# A nanobody against dynein light chain roadblock

The nanobody covers a patch of dynein light chain roadblock made up of a short strand, the loops at either end of it and the faces of the neighbouring helices. Here and throughout, the structures and the effects on binding are computed, not measured.

Target sequence: MAEVEETLKRIQSQNGVQGIIIVNAEGIPIKTTLDNASTVQYAGLIHQLVMKARSTVRDIDPQNDLTFLRIRSKKNEIMIAPGESEHIRTIS

Starting nanobody: QVQLQESGGGLVQPGGSLRLSCSASGSAANADQFGWYRQALGKQRELVANIKSDGKTTYIDSVKGRFTISRDNAKNMVYLQMNSLKPEDTAVYFCNATRRDSGNENILDWYWGQGTQVTVSS

In silico complex, binder last:
């Protein structure tokens, strides 16, 4: 948890970050800077997307694995680093 | 280390009632807020009801008037009384506790139970 806490402080200090959610391996929130409803909504939706992205990377090359996923939209950007913890950063 | 434990789920007919219980221990017992969430098969987990330390409650619209969240601080218990149950209430129900992180007040720590199944069918 100290390692996660230091990572959160580093990300929180970056300009443009609107929120951070840390999830467990099953995509369930364990730490957040967002309200409860947004946290659950984002975590659930992002978990499904990450699972599909990981599957796709492994289907193309079984020796590979997803390490970073970036989703840029008209209003913001969501950045996801899969692992023991996941986090979402929104840039507006 | 289970810090939240749910009980009281089961099979019930439409229109029936169930009362869910959640026992809180450890860090979860000192939570700023408790809530009940539910997750139906293939759906994302959604808030159902939340209760703050001052006793203020909030509910999603679909359960207002049917569900009541309450807490007993002396026993470290949180309850969800579910009345007038409908098939769409079928889900795994999770107890949740949130607590402001001691090292960084901008972060909320979330604690979850393992869930209890509620099934509403004829």
């Amino acid at each position: 948890m100290a390692e996660v806490e230091e990572t959160l402080k580093r990300i929180q200090s970056q300009n443009g970050v609107q929120g951070i959610i840390i999830v467990n391996a099953e995509g369930i929130p364990i730490k957040t800077t967002l309200d409860n409803a947004s946290t659950v909504q984002y975590a659930g939706l992002i978990h499904q997307l990450v699972m599909k992205a990981r599957s796709t990377v492994r289907d193309i090359d079984p020796q590979n694995d997803l390490t970073f996923l970036r989703i840029r939209s008209k209003k913001n950007e969501i950045m996801i680093a899969p692992g023991e913890s996941e986090h979402i950063r929104t840039i507006s | 280390q289970v810090q939240l434990q749910e009980s009281g789920g089961g099979l019930v007919q439409p229109g029936g009632s169930l009362r869910l219980s959640c026992s809180a221990s450890g860090s979860a017992a000192n939570a700023d807020q408790f809530g009940w969430y539910r997750q139906a098969l293939g759906k994302q987990r959604e808030l159902v009801a939340n209760i703050k330390s001052d006793g203020k409650t909030t509910y999603i619209d679909s359960v207002k008037g049917r569900f009541t969240i309450s807490r007993d601080n002396a026993k470290n218990m949180v309850y969800l009384q579910m009345n007038s149950l409908k098939p769409e209430d079928t889900a795994v129900y999770f107890c949740n506790a949130t607590r402001r992180d001691s090292g960084n007040e901008n972060i909320l720590d979330w604690y979850w139970g393992q869930g209890t199944q509620v099934t509403v069918s004829s």

Residues are numbered sequentially along each chain, without an antibody numbering scheme. The binder's CDR3 loop runs along the target strand, where Leu108 and Trp110 form backbone hydrogen bonds with target Thr32 and Ile30. Binder Asp101 and Asp109 both make salt bridges with target Lys31, while framework residues rest against target Ile28, Val40 and Gly44. Each mutant is built on the working design, the best one so far, and compared with it.

## CDR3 along the target strand

Engineered into the starting design, Leu108Met + Asp109Tyr is predicted to loosen binding. The mutant has no reliable pose, so neither the backbone bond to target Thr32 nor any new contact can be assessed. Tyrosine cannot supply aspartate's salt bridge to target Lys31, which may contribute, but the two swaps are not separated.

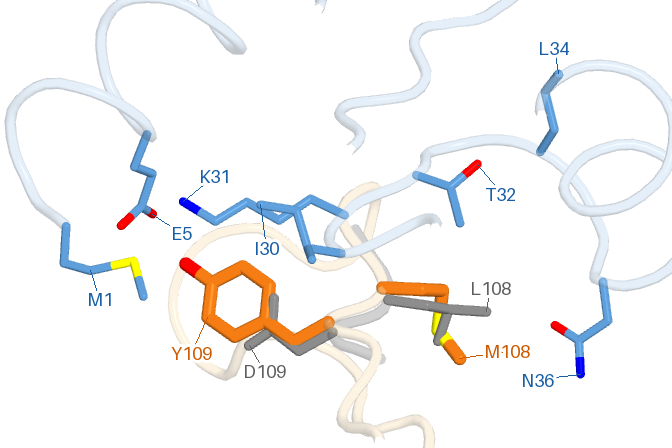
Leu108Met + Asp109Tyr near target Lys31 and Thr32, with old side chains in gray, new ones in orange and target residues in blue. Only one of the repeated predictions is pictured each time, with dashes for its possible hydrogen bonds; a bond that most other predictions lack is treated as absent in the text.

Our model estimates that Gly103Phe + Asp109Tyr greatly diminishes binding. Binder Gly103 has no stable contact to lose, and again the complex cannot be placed with confidence. The shared Tyr109 is a suspect, though replacing a flexible glycine with a bulky ring could also disturb the loop.

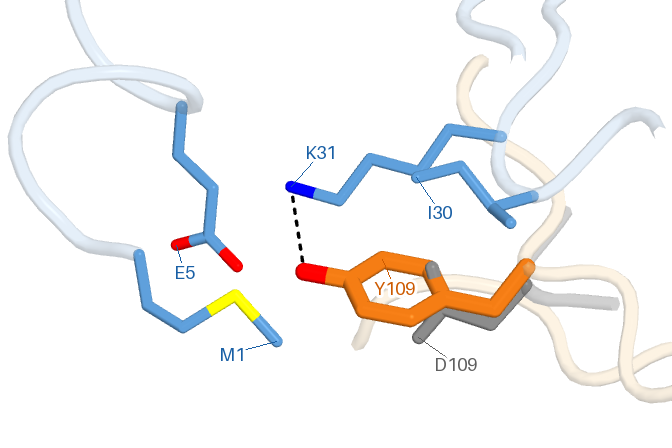
Asp109Tyr beside target Glu5, Ile30 and Lys31.

The computed outcome of Asp101Asn + Leu108Tyr is a gain in binding. Binder Asp101 pairs with target Lys31 but also sits near the like charge of target Glu5, whereas neutral Asn101 only grazes both. Tyr108 keeps the backbone bond to target Thr32. Relief of repulsion may outweigh the lost salt bridge, although either swap could be responsible. This mutant becomes the working design.

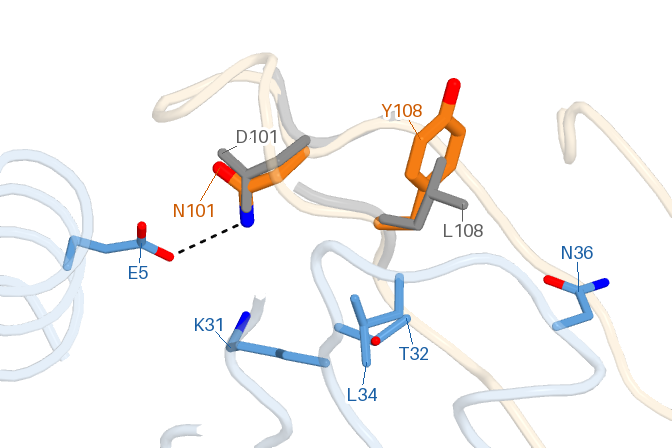
Asp101Asn + Leu108Tyr with target Glu5, Lys31 and Thr32.

## Side chains around the strand

The expected effect of Thr58Val + Ile107Val on affinity is beneficial. Position 58, in the binder's CDR2, makes no lasting target contact before or after. Ile107 leans on target Leu8 and Lys31, and the shorter Val107 keeps only Leu8. These contacts do not explain the gain, but both swaps are carried forward.

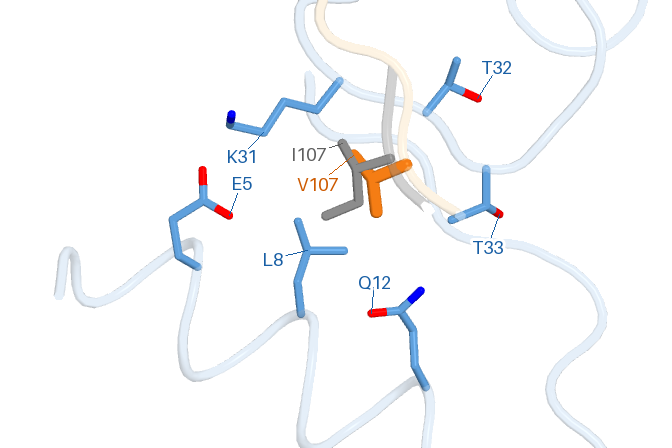
Ile107Val among target Leu8, Gln12 and Lys31.

Following Thr98Ile, the target is predicted to be bound better than by the working design. Binder Thr98 has no consistent contact, while Ile98 just reaches target Asn36. Isoleucine keeps threonine's branched shape and adds nonpolar bulk, which may fill space or steady the base of CDR3. The swap joins the working design.

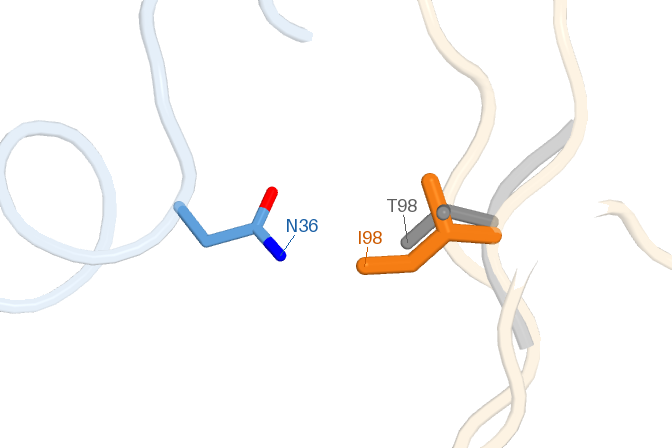
Thr98Ile next to target Asn36.

## The strand pairing and its neighbours

Introduced into the working design, Tyr108His + Trp110Phe loosens predicted binding. Both backbone bonds survive. Binder Trp110 spreads across target Pro29, Ile30, Thr32, Asn36, Thr39 and Val40, and the smaller Phe110 no longer reaches Val40. New contacts elsewhere, including binder Trp112 against Val40, do not make up the difference. Reduced coverage is a plausible cause, though His108 may share it.

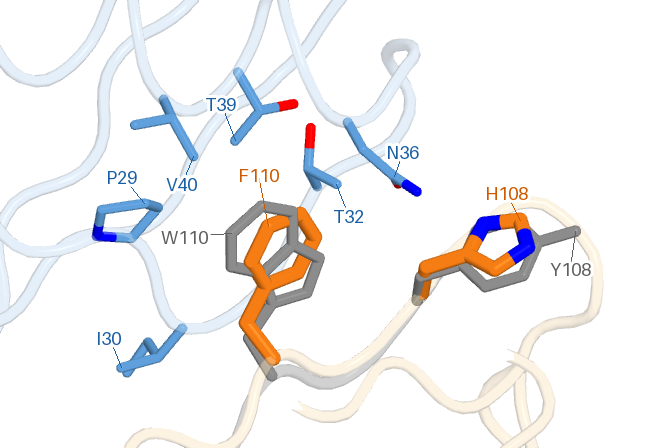
Tyr108His + Trp110Phe facing target Pro29, Thr32, Thr39 and Val40.

The model estimates that Asn101Ile + Asp109Pro sharply diminishes binding. Ile101 loses the light contact with target Glu5 and Lys31, and Pro109 trades the Lys31 salt bridge for a brush with target Ile30. Binder Asn104 also loses its hydrogen bond to target Gln12. Proline restricts the backbone and may be awkward between two residues that pair with the strand.

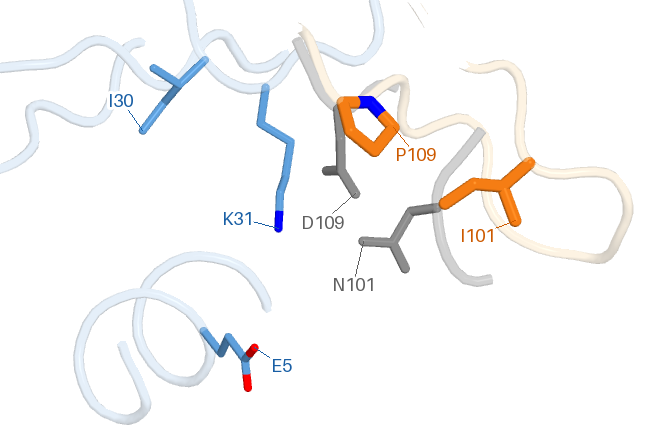
Asn101Ile + Asp109Pro near target Glu5, Ile30 and Lys31.

The predicted outcome of Asn101Leu + Asp109Arg is a large loss of binding. Leu101 makes no sustained contact, and Arg109 lies against target Lys31, putting like charges where there was a salt bridge. That repulsion is a likely contributor. The bond from binder Asn104 to target Gln12 disappears again, suggesting a disturbance further along the loop.

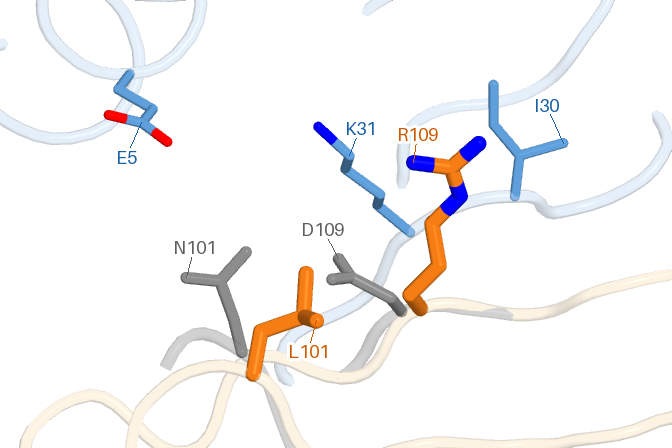
Asn101Leu + Asp109Arg near target Glu5 and Lys31.

For Ile98Ser + Tyr108Val, the expected effect on affinity is detrimental. Ser98 falls out of contact with target Asn36, while Val108 preserves the backbone bond to target Thr32. A small polar side chain at 98 plausibly gives back what isoleucine gained, but the loss of the ring at 108 may matter too.

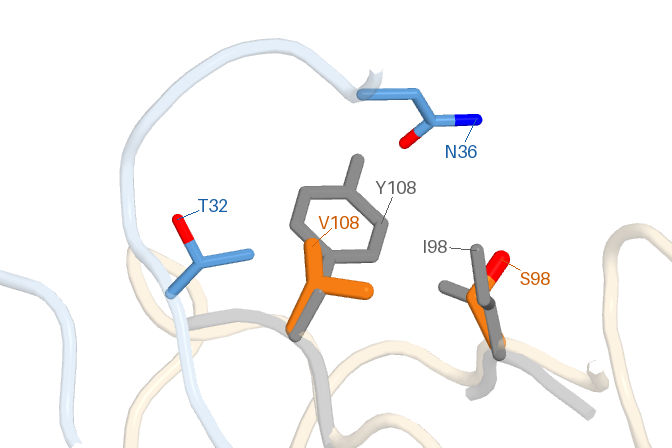
Ile98Ser + Tyr108Val with target Thr32 and Asn36.

After Ile98Met + Tyr108Phe, the target is modelled as less well bound than by the working design. Met98 sits more fully against target Asn36, and Phe108 retains the Thr32 backbone bond, so more contact alone does not ensure a gain. Binder Asp109 now comes near the like charge of target Glu5. That, the missing branch at 98 or the missing hydroxyl at 108 could account for the loss.

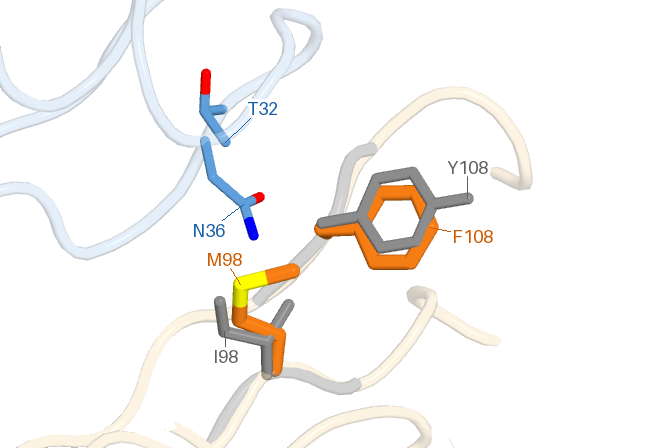
Ile98Met + Tyr108Phe with target Thr32 and Asn36.

Engineered into the working design, Tyr108Gln + Trp110Gln is predicted to loosen binding greatly. The backbone bonds persist and Gln110 hydrogen-bonds to target Asn36, but it gives up Pro29, Thr39 and Val40. Binder Gln33 loses its own bond to Asn36, and framework Arg45 moves from target Ile28 to Val40. A new polar bond seems a poor exchange for broad aromatic packing, although both positions lose a ring here.

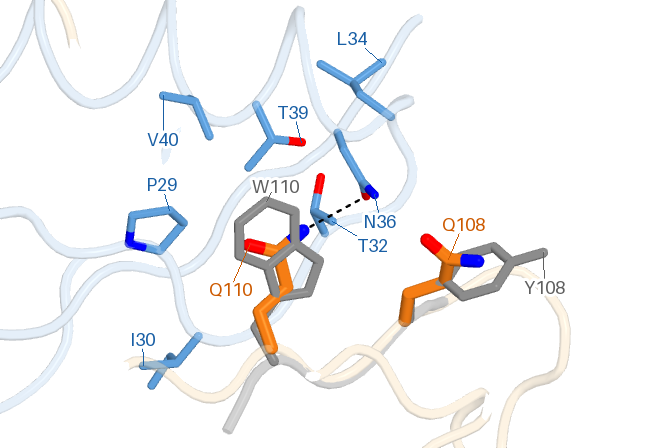
Tyr108Gln + Trp110Gln facing target Pro29, Thr32, Asn36 and Val40.

## The rim, in CDR2 and CDR3

Our model estimates that Asn50Ser leaves binding about the same. Binder Asn50, in CDR2, only skims target Asn36, and the shorter serine draws clear of it. That marginal contact appears to be worth little, and the working design keeps Asn50.

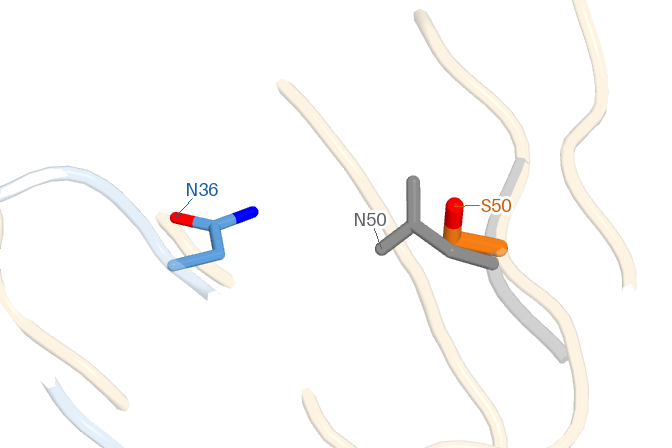
Asn50Ser beside target Asn36.

The computed outcome of Asn106Gly is no real change in binding. Binder Asn106 lightly contacts target Gln12, Thr32 and Thr33. Glycine loses Gln12, while binder Asn104 settles against target Lys9. The side chain at 106 seems dispensable, but removing it brings no advantage and the swap is not kept.

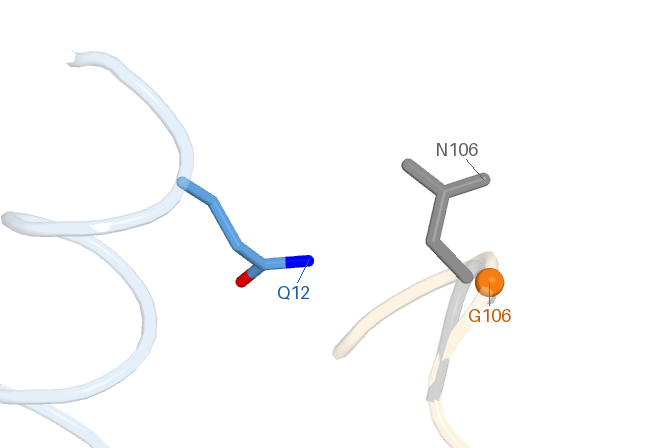
Asn106Gly beside target Gln12.

## The groove between strand and helix

The expected effect of Ile98Asn + Trp110Lys on affinity is strongly detrimental. Asn98 still grazes target Asn36. Lys110 keeps the backbone bond, follows much of tryptophan's footprint and hydrogen-bonds to Asn36, but misses target Val40. The contacts of binder Gln33 with Asn36 and binder Arg45 with target Ile28 are lost. A thin, charged chain is probably a poor filler for this groove, though Asn98 may add to the cost.

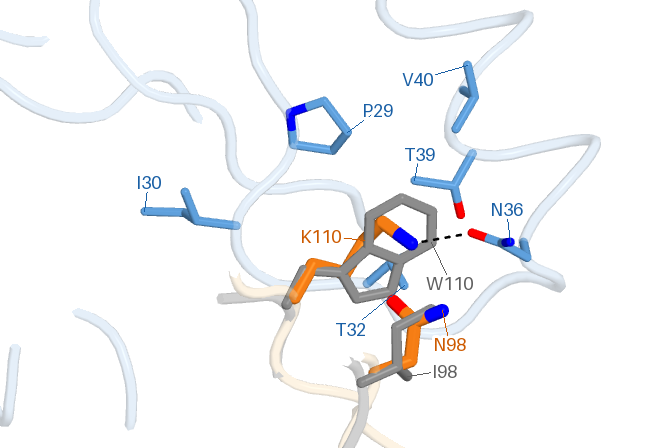
Ile98Asn + Trp110Lys facing target Pro29, Asn36, Thr39 and Val40.

Following Trp110Val, the target is predicted to be bound far worse than by the working design. Valine holds the backbone bond and touches target Ile30, Lys31 and Thr32, but no longer reaches Pro29 or the helix residues Asn36, Thr39 and Val40. Binder Tyr37 and Arg45 pick up helix contacts, while the Gln33 bond to Asn36 breaks. This single swap isolates position 110 and suggests that a hydrophobic side chain must also be large enough to span the groove.

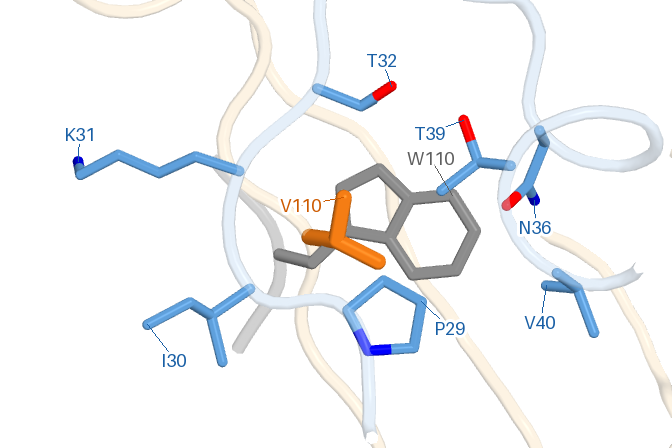
Trp110Val between target Ile30 and Thr32 on one side and Asn36, Thr39 and Val40 on the other.

Placed in the working design, Asp109Asn preserves predicted binding. The salt bridge to target Lys31 becomes a hydrogen bond, and binder Asn101 gains a hydrogen bond to target Glu5. A negative charge at 109 therefore seems optional when a similarly shaped polar group still engages the lysine. The working design retains Asp109.

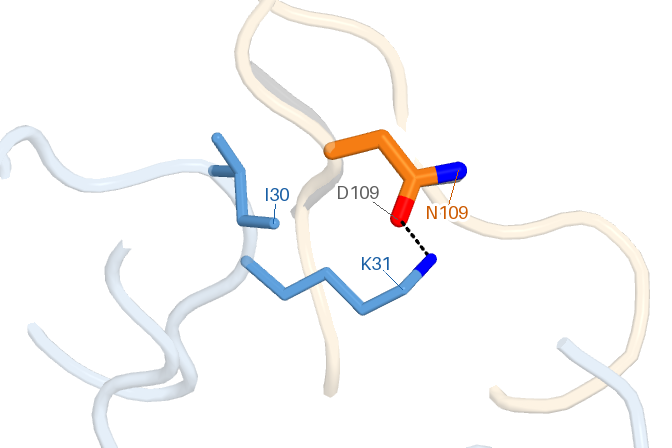
Asp109Asn beside target Ile30 and Lys31.

The model estimates that Asp109Asn + Trp110Tyr diminishes binding. Asn109 again hydrogen-bonds to target Lys31. Tyr110 keeps the backbone bond and hydrogen-bonds to target Asn36, but falls short of Val40, and binder Gln33 loses its bond to Asn36. Since Asp109Asn alone is neutral, the tyrosine is the probable cause, its single ring covering less than tryptophan's fused pair.

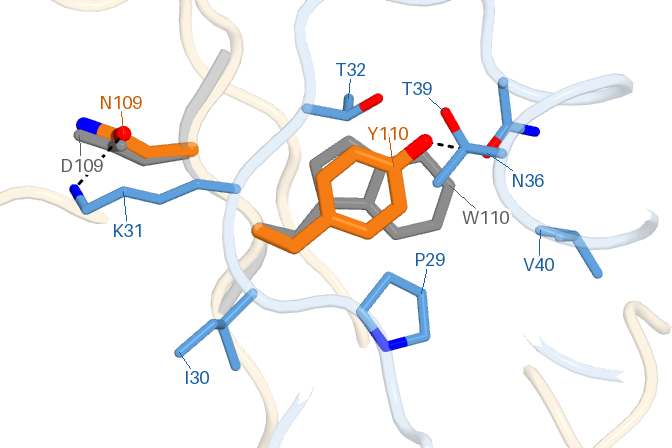
Asp109Asn + Trp110Tyr with target Lys31, Asn36, Thr39 and Val40.

## The whole interface

The best design carries Thr58Val + Thr98Ile + Asp101Asn + Ile107Val + Leu108Tyr. It is predicted to bind far better than the starting nanobody, and its interface is modelled with confidence.

Final nanobody: QVQLQESGGGLVQPGGSLRLSCSASGSAANADQFGWYRQALGKQRELVANIKSDGKTVYIDSVKGRFTISRDNAKNMVYLQMNSLKPEDTAVYFCNAIRRNSGNENVYDWYWGQGTQVTVSS

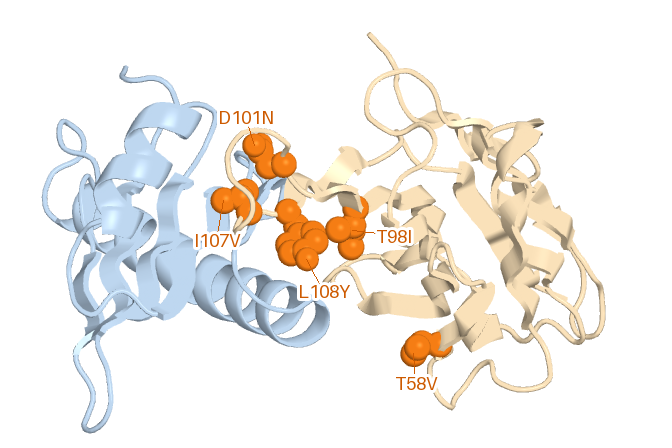
The final complex, with the target in pale blue, the binder in pale orange and the side chains that differ from the start as orange spheres.

The predictions favor a CDR3 that pairs with the target strand through the backbones of positions 108 and 110, with tryptophan at 110 reaching from target Pro29 across to Val40. Every replacement for that tryptophan loses its Val40 contact and belongs to a mutant with weaker predicted binding, even when the backbone bond holds. Smaller rings, short aliphatic groups and polar chains are all best avoided there.

Beside target Lys31, the predictions favor aspartate or asparagine at binder position 109. Tyrosine, proline and arginine appear only in poorer mutants, though always with a second swap. Isoleucine at 98, near target Asn36, improves on threonine by itself. Neutral, polar Asn101 near target Glu5, Tyr108 on the strand, Val107 against target Leu8 and the non-contacting Val58 are favored as members of pairs, so their individual shares are uncertain.

Around this core, the favored design keeps hydrogen bonds from binder Gln33 to target Asn36 and from Asn104 to target Gln12. Its framework Tyr37 rests on target Val40, Gln44 on Gly44, and Arg45 and Trp112 on Ile28. Binder positions 50 and 106 tolerate smaller residues with no predicted gain.